Fitting a nanobody to a PadR-family regulator

How does one binder match both exposed tyrosine rings and a strand rich in arginine? Rings offer a surface to pack against, while a charged strand calls for polar partners. This site, on a PadR N-terminal domain-containing transcription regulator from Thermoplasmatales, presented both.

Target sequence: MLKPLILRILQGKPMHGYEIMKEISMRTDGLWRPTAGSIYPALSSLDEEGYIERKEMNQGNRIRQVYMITDSGREAMKDVDILSSDWIEGLKKLSRLW

Starting nanobody: QVQLVESGGGLVQAGGSLRLSCAASGFTSDDIIAHWYRQAPGKEREWVAAIEYDSGETHYADSVKGRFTISRDNAKNTVYLQMNSLKPEDTAVYYCNVDEYDPDEGAFVYWGQGTQVTVSA

Folding the sequences together gives this model.
Amino acid sequence: MLKPLILRILQGKPMHGYEIMKEISMRTDGLWRPTAGSIYPALSSLDEEGYIERKEMNQGNRIRQVYMITDSGREAMKDVDILSSDWIEGLKKLSRLW
Amino acid sequence: QVQLVESGGGLVQAGGSLRLSCAASGFTSDDIIAHWYRQAPGKEREWVAAIEYDSGETHYADSVKGRFTISRDNAKNTVYLQMNSLKPEDTAVYYCNVDEYDPDEGAFVYWGQGTQVTVSA
């Protein structure tokens, strides 16, 4: 459930884990507010599966880090039905576990 | 400037305990998540635990739940990892890691140099 949503978000652009948490909350109008306890294990799992990778980039004296979807991650998403014209509505369908 | 300084690693027998410290200062934002990661020889770095600064919520990998506790002393700017019931499989270099989010500049990551934990049978 959470993993397909993460991949969907990263198809749009690379993001840091903290940014992914805020993006999900914003796009669901607060209906779903994931925590670090759900996001970071999911990111670790996706990375181990080869569906995302970490990229670090220097910005002055600081380091930006983002996750990027891989070609394997994009391929895995071809069969996932959250590509409806209203992805918020698709997210609600994916969360049908109640 | 942000600084992360880890300490508390060492050699311990199985069943023993250690407490790791990460002195973490210099942040300009309140949107911070602190983590511990570990990396055993020949393995990929593994996420271990997280604490969210604003809510105080803590989170753990399944492999350490019930044995490890992440905590924070706000006054000392220090994050701790209390490791109990240690197993040889816990042998690794442990890294303090901080994610900082700034609404104007974006998200940044900081890593400590790591501290070795060795658990003997």

All structures and effects on binding here are a prediction model's plausible guesses, not measurements. Residues are numbered sequentially along each chain, without an antibody numbering scheme.

At the start, the nanobody's CDR1 touched target Y18 and Y40, its framework W47 covered target Y40 and P41, and its CDR3 ran beside the target strand from R62 to Q65. Each mutant was built on the current lead, initially this design, and compared with it.

The first mutant was I33D+G106E+F108Q. Binder I33 had rested on target Y18, M21 and A36, G106 had grazed target E19 and R64, and F108 had lain against target Q59, R62 and R64. The modelled interface deteriorated sharply, leaving no reliable pose. Putting charge against a largely nonpolar patch may have contributed.

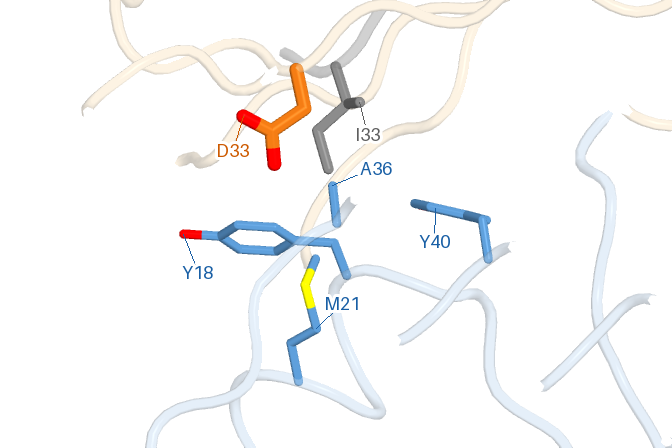
Binder I33D, with the old side chain gray, the new one orange, and target Y18, M21, A36 and Y40 blue. Only one of the repeated predictions is pictured each time, with dashes for its possible hydrogen bonds; the text follows the consensus of the predictions, so the two can differ.

D31V replaced a CDR1 aspartate that leaned on target Y18. The predicted interface held level. Valine found no lasting partner and binder I33 lost its packing, but binder I32 settled against target Y18, perhaps compensating.

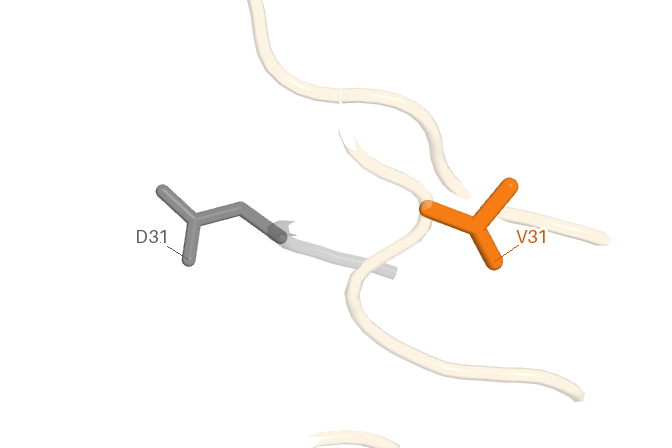
Binder D31V, with the old binder laid onto the new pose.

D99F+F108D changed two CDR3 residues: D99, hydrogen-bonded to target H16 and Y40, and F108, beside the target's arginines. A large deterioration followed in the model, with no dependable pose. Phenylalanine cannot make the aspartate's hydrogen bonds, a plausible part of the cost.

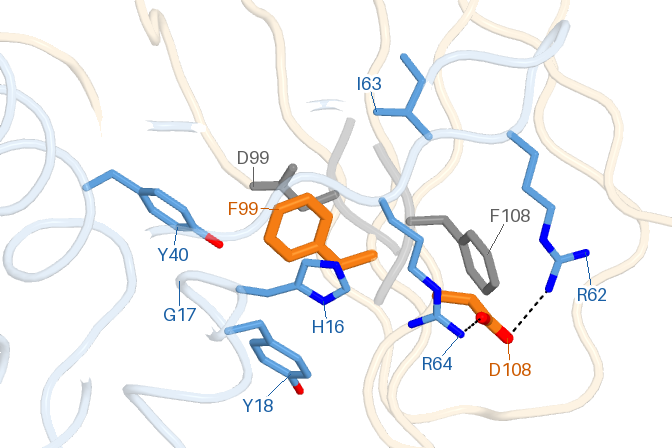
Binder D99F+F108D with target H16, Y18, Y40, R62 and R64.

In Y101W+A107W, tryptophans replaced a CDR3 tyrosine touching target Y18, E19 and K22 and an alanine touching target H16 and E19. The modelled interface was about as good as before. Binder W101 made no stable contact, while W107 covered target H16, Y18 and E19, so gains and losses may have cancelled.

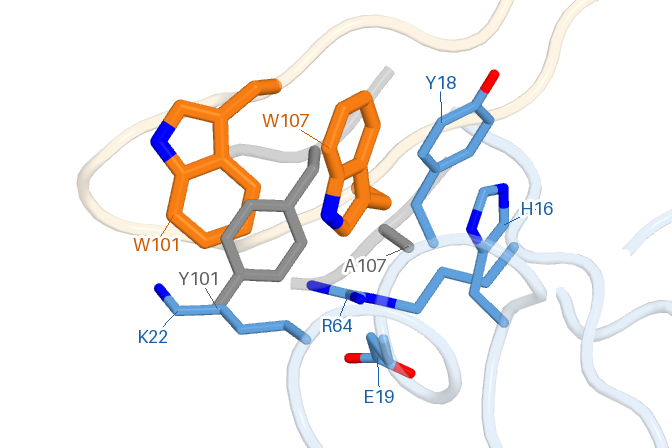
Binder Y101W+A107W with target H16, Y18, E19, K22 and R64.

D99W+Y110K exchanged the aspartate bonded to target H16 and Y40, along with a CDR3 tyrosine resting on target R62. The modelled interface deteriorated badly, and the nanobody could not be placed with confidence. Bulk at binder position 99 and positive charge near the arginine were both possible causes.

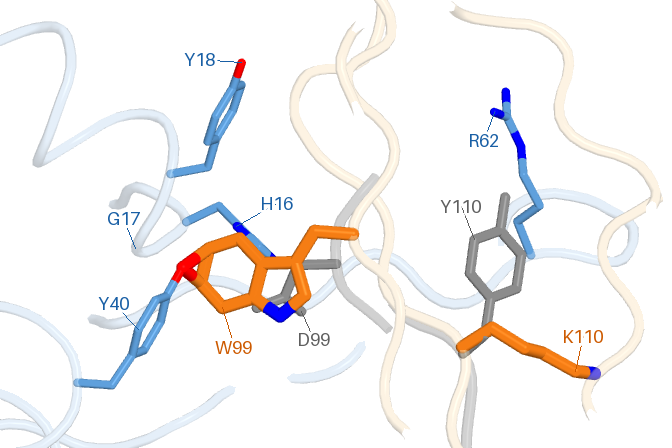
Binder D99W+Y110K with target H16, G17, Y18, Y40 and R62.

I32V+E57S altered CDR1 and CDR2 residues that brushed target Y18 and T35, respectively. Little changed in the prediction. Valine still skimmed the ring and serine had no regular partner. A new salt bridge from binder D31 to target K22 brought no evident benefit.

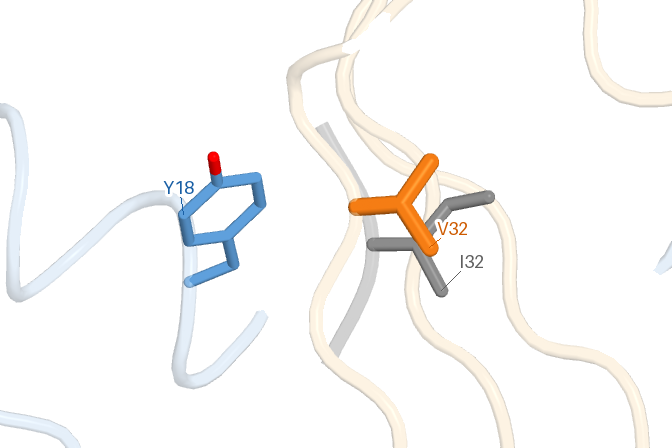
Binder I32V beside target Y18.

I33R+Y101G+F108W replaced the isoleucine on target Y18, M21 and A36, the tyrosine on target Y18, E19 and K22, and the phenylalanine on the target's arginines. The modelled interface became far worse. No trustworthy pose emerged, possibly because two supports for target Y18 changed at once.

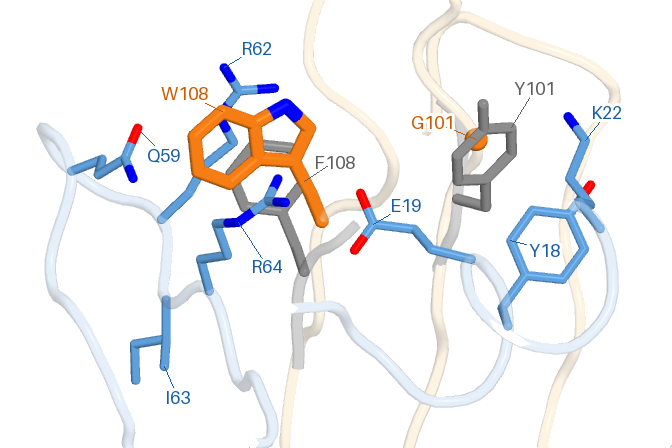
Binder Y101G+F108W with target Y18, E19, K22, R62 and R64.

I33R+A107I paired the same substitution beside target Y18 with a change to the alanine on target H16 and E19. The interface deteriorated in the model, and its geometry was uncertain. Arginine may have suited the nonpolar patch poorly, though neither substitution was tested alone.

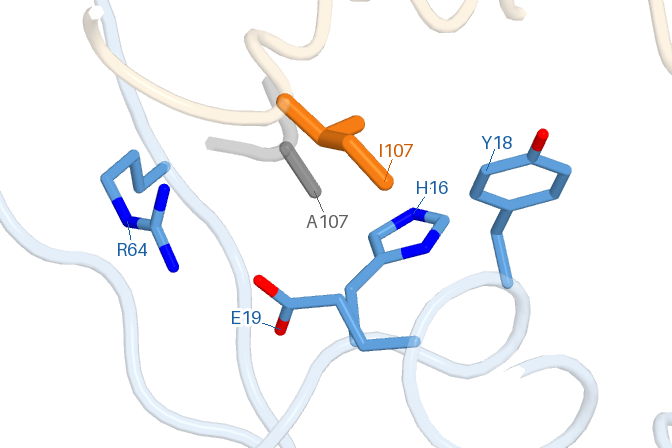
Binder A107I with target H16, Y18, E19 and R64.

Next came D31I+A107H+F108D, at positions touching target Y18, target H16 and E19, and the target's arginines, respectively. The predicted interface worsened. Without a credible pose, the contacts could not say why.

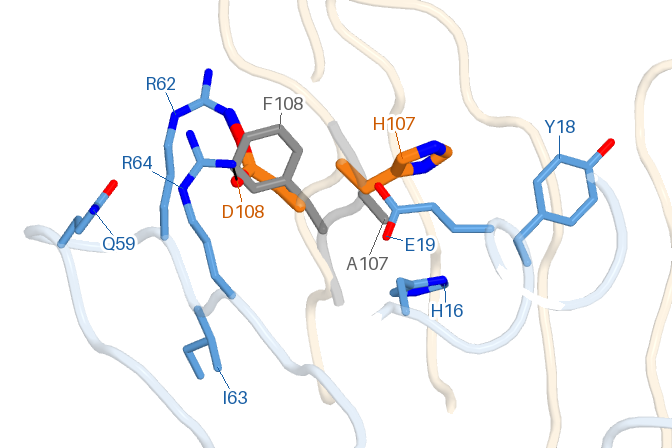
Binder A107H+F108D with target H16, Y18, E19, R62 and R64.

A107G removed the methyl group that sat against target H16 and E19. The modelled interface improved, and this mutant became the current lead. Glycine formed a backbone-to-backbone hydrogen bond with target Q65, suggesting that its flexibility let CDR3 fit the strand better. Binder D31 gained a hydrogen bond to target Y18 and binder E100 a salt bridge to target R62, although binder D99 lost its bond to target H16.

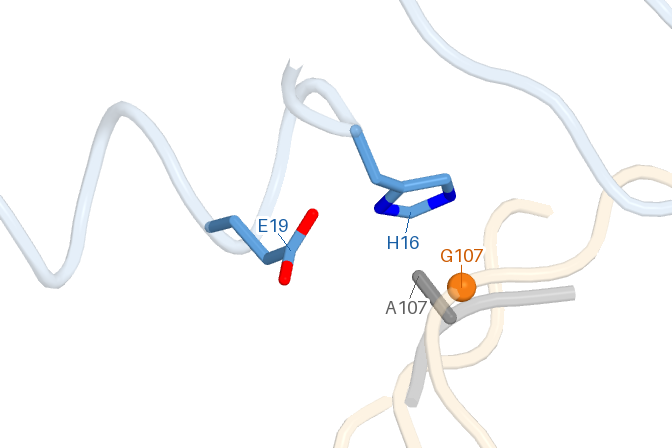
Binder A107G with target H16 and E19.

I33M put a longer, unbranched side chain where isoleucine now touched target Y18, M21, A36 and Y40. The result was a poorer modelled interface. Methionine reached the same residues, but hydrogen bonds vanished between binder D31 and target Y18, and between binder E52 and the target A36 backbone. It may have nudged its neighbours out of place.

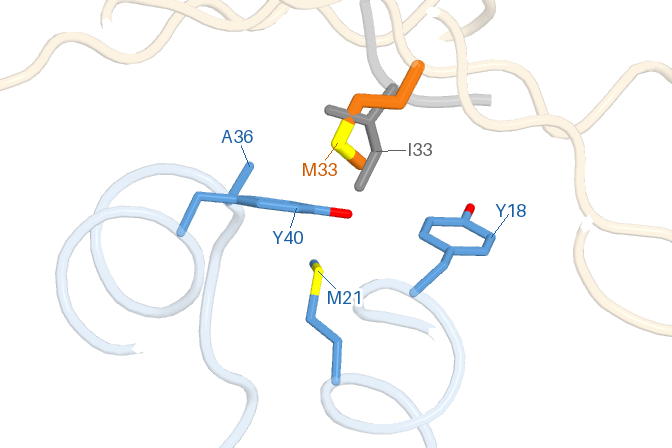
Binder I33M with target Y18, M21, A36 and Y40.

Y101N swapped the ring spanning target Y18, E19 and K22 for a small amide. In the model, the interface deteriorated. Asparagine reached only target Y18, and the salt bridge from binder E100 to target R62 disappeared. Reduced coverage of the helix was a likely cause.

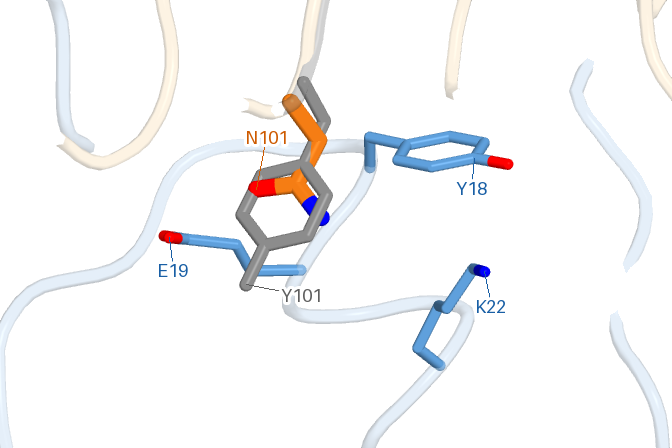
Binder Y101N with target Y18, E19 and K22.

I33F+V109L enlarged the isoleucine beside the target's tyrosines and a CDR3 valine that touched target I63 and Q65 and paired with the I63 backbone. The modelled interface deteriorated steeply, with no convincing pose. Crowding at either position could have been responsible.

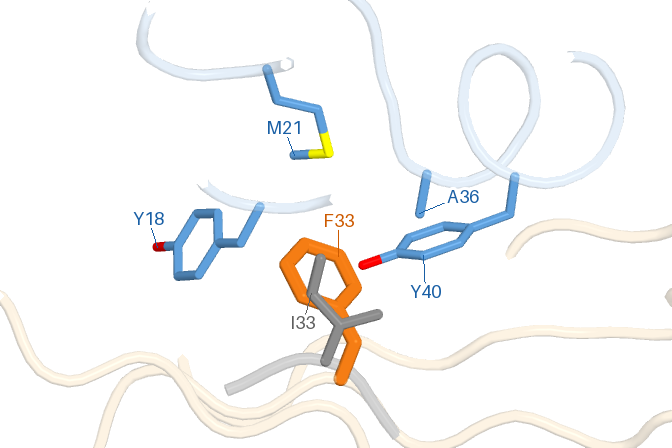
Binder I33F with target Y18, M21, A36 and Y40.

D99E+F108D lengthened the acid touching target H16 and Y40 and replaced the ring lying across target Q59, R62, I63 and R64. The modelled interface improved greatly, and both substitutions joined A107G in the current lead. Binder E99 kept the hydrogen bond to target Y40 and reached the target Y18 backbone, while binder D108 formed a salt bridge with target R62. Binder H35 also bonded to target Y40. Longer reach and complementary charge probably helped, though their shares could not be separated. The earlier losses with F108D may thus have come from its companion substitutions.

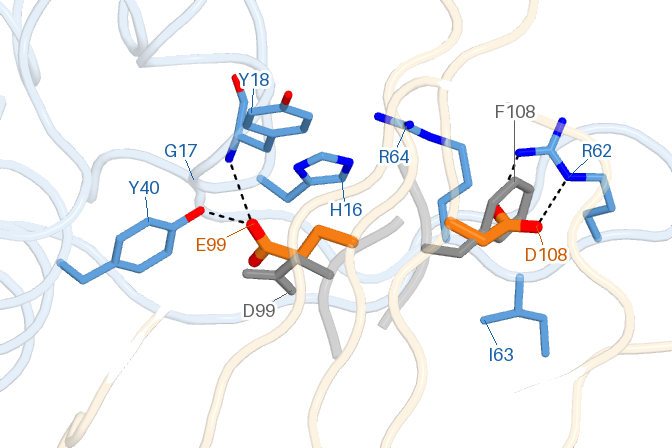
Binder D99E+F108D with target H16, Y18, Y40, R62 and R64.

I33Y placed a ring where isoleucine by now touched only target Y18. The predicted interface deteriorated. Yet tyrosine added packing against target M21 and A36, and binder E52 gained a hydrogen bond to target Y18, so the contacts did not explain the loss.

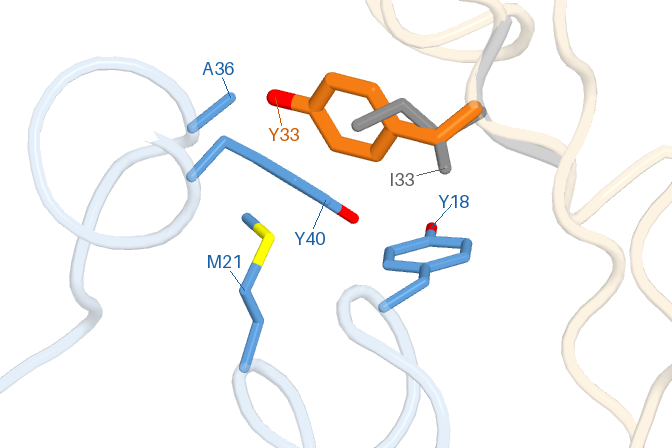
Binder I33Y with target Y18, M21, A36 and Y40.

V109T introduced a hydroxyl at a position then resting on target H16 and Q65. The modelled interface was essentially no better or worse, so the current lead kept valine. Threonine preserved that packing and hydrogen-bonded to the backbones of target I63 and Q65, perhaps only repaying the cost of shedding water.

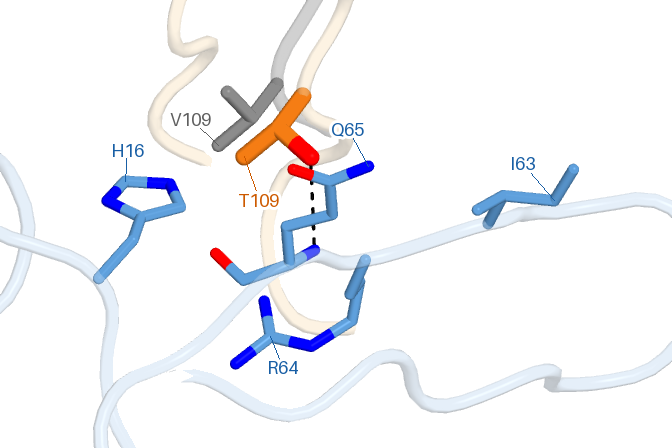
Binder V109T with target H16, I63, R64 and Q65.

I32D+E100L+V109T combined that substitution with changes to the isoleucine grazing target Y18 and a CDR3 glutamate whose backbone bonded to target H16. The modelled interface improved, and all three entered the current lead. Binder T109 again bonded to the target strand, D32 remained marginal, and L100 kept the backbone bond. Since V109T alone had been neutral, one or both partners presumably mattered, though their contacts did not show how.

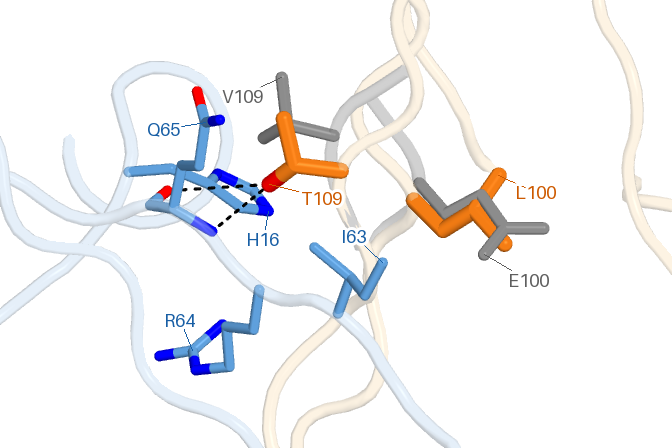
Binder E100L+V109T with target H16, I63, R64 and Q65.

D31M+H35V+G107E replaced the aspartate bonded to target Y18 and K22, the CDR1 histidine bonded to target Y40, and the glycine whose backbone now bonded to target E19 and R64. The modelled interface deteriorated severely and had no reliable pose. Lost polar bonds, a stiffer loop or repulsion from target E19 could each have contributed.

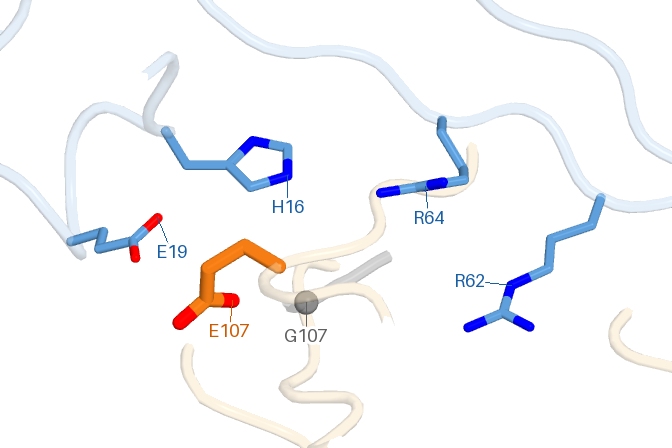
Binder G107E with target H16, E19, R62 and R64.

The best design overall carried I32D+D99E+E100L+A107G+F108D+V109T, with a confidently modelled interface far better than the starting one.

Final sequence: QVQLVESGGGLVQAGGSLRLSCAASGFTSDDDIAHWYRQAPGKEREWVAAIEYDSGETHYADSVKGRFTISRDNAKNTVYLQMNSLKPEDTAVYYCNVELYDPDEGGDTYWGQGTQVTVSA

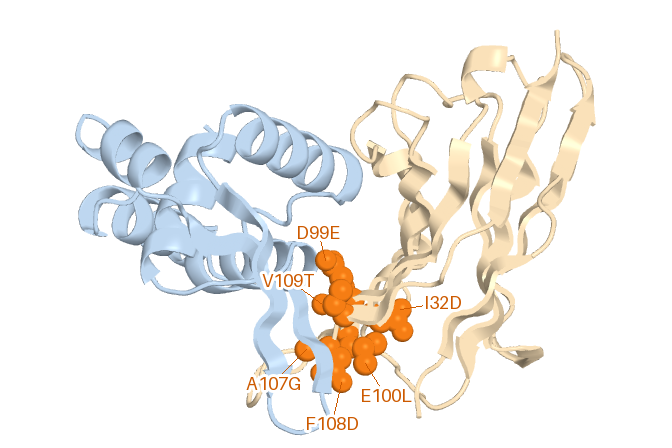
The final complex, with the target pale blue, the binder pale orange and side chains that differ from the start as orange spheres.

Against this target, the predictions favor packing on the helices, secured by hydrogen bonds. Binder W47 and H59 cover the region around target A36 and G37, while binder Y101 and I33 rest on target Y18. Binder D31 supplies an acid for target Y18 and K22, and binder H35 and E99 bond to target Y40, with the glutamate also reaching the target Y18 backbone. Along the strand, they favor a flexible glycine at binder position 107, an aspartate at 108 facing target R62 (in company with E99), and a small branched residue, threonine or valine, at 109.

The predictions discourage shrinking binder Y101 or replacing binder I33, even with residues that touch more of the target. Aromatic rings at binder position 99 also look best avoided, although they were tried only alongside other substitutions.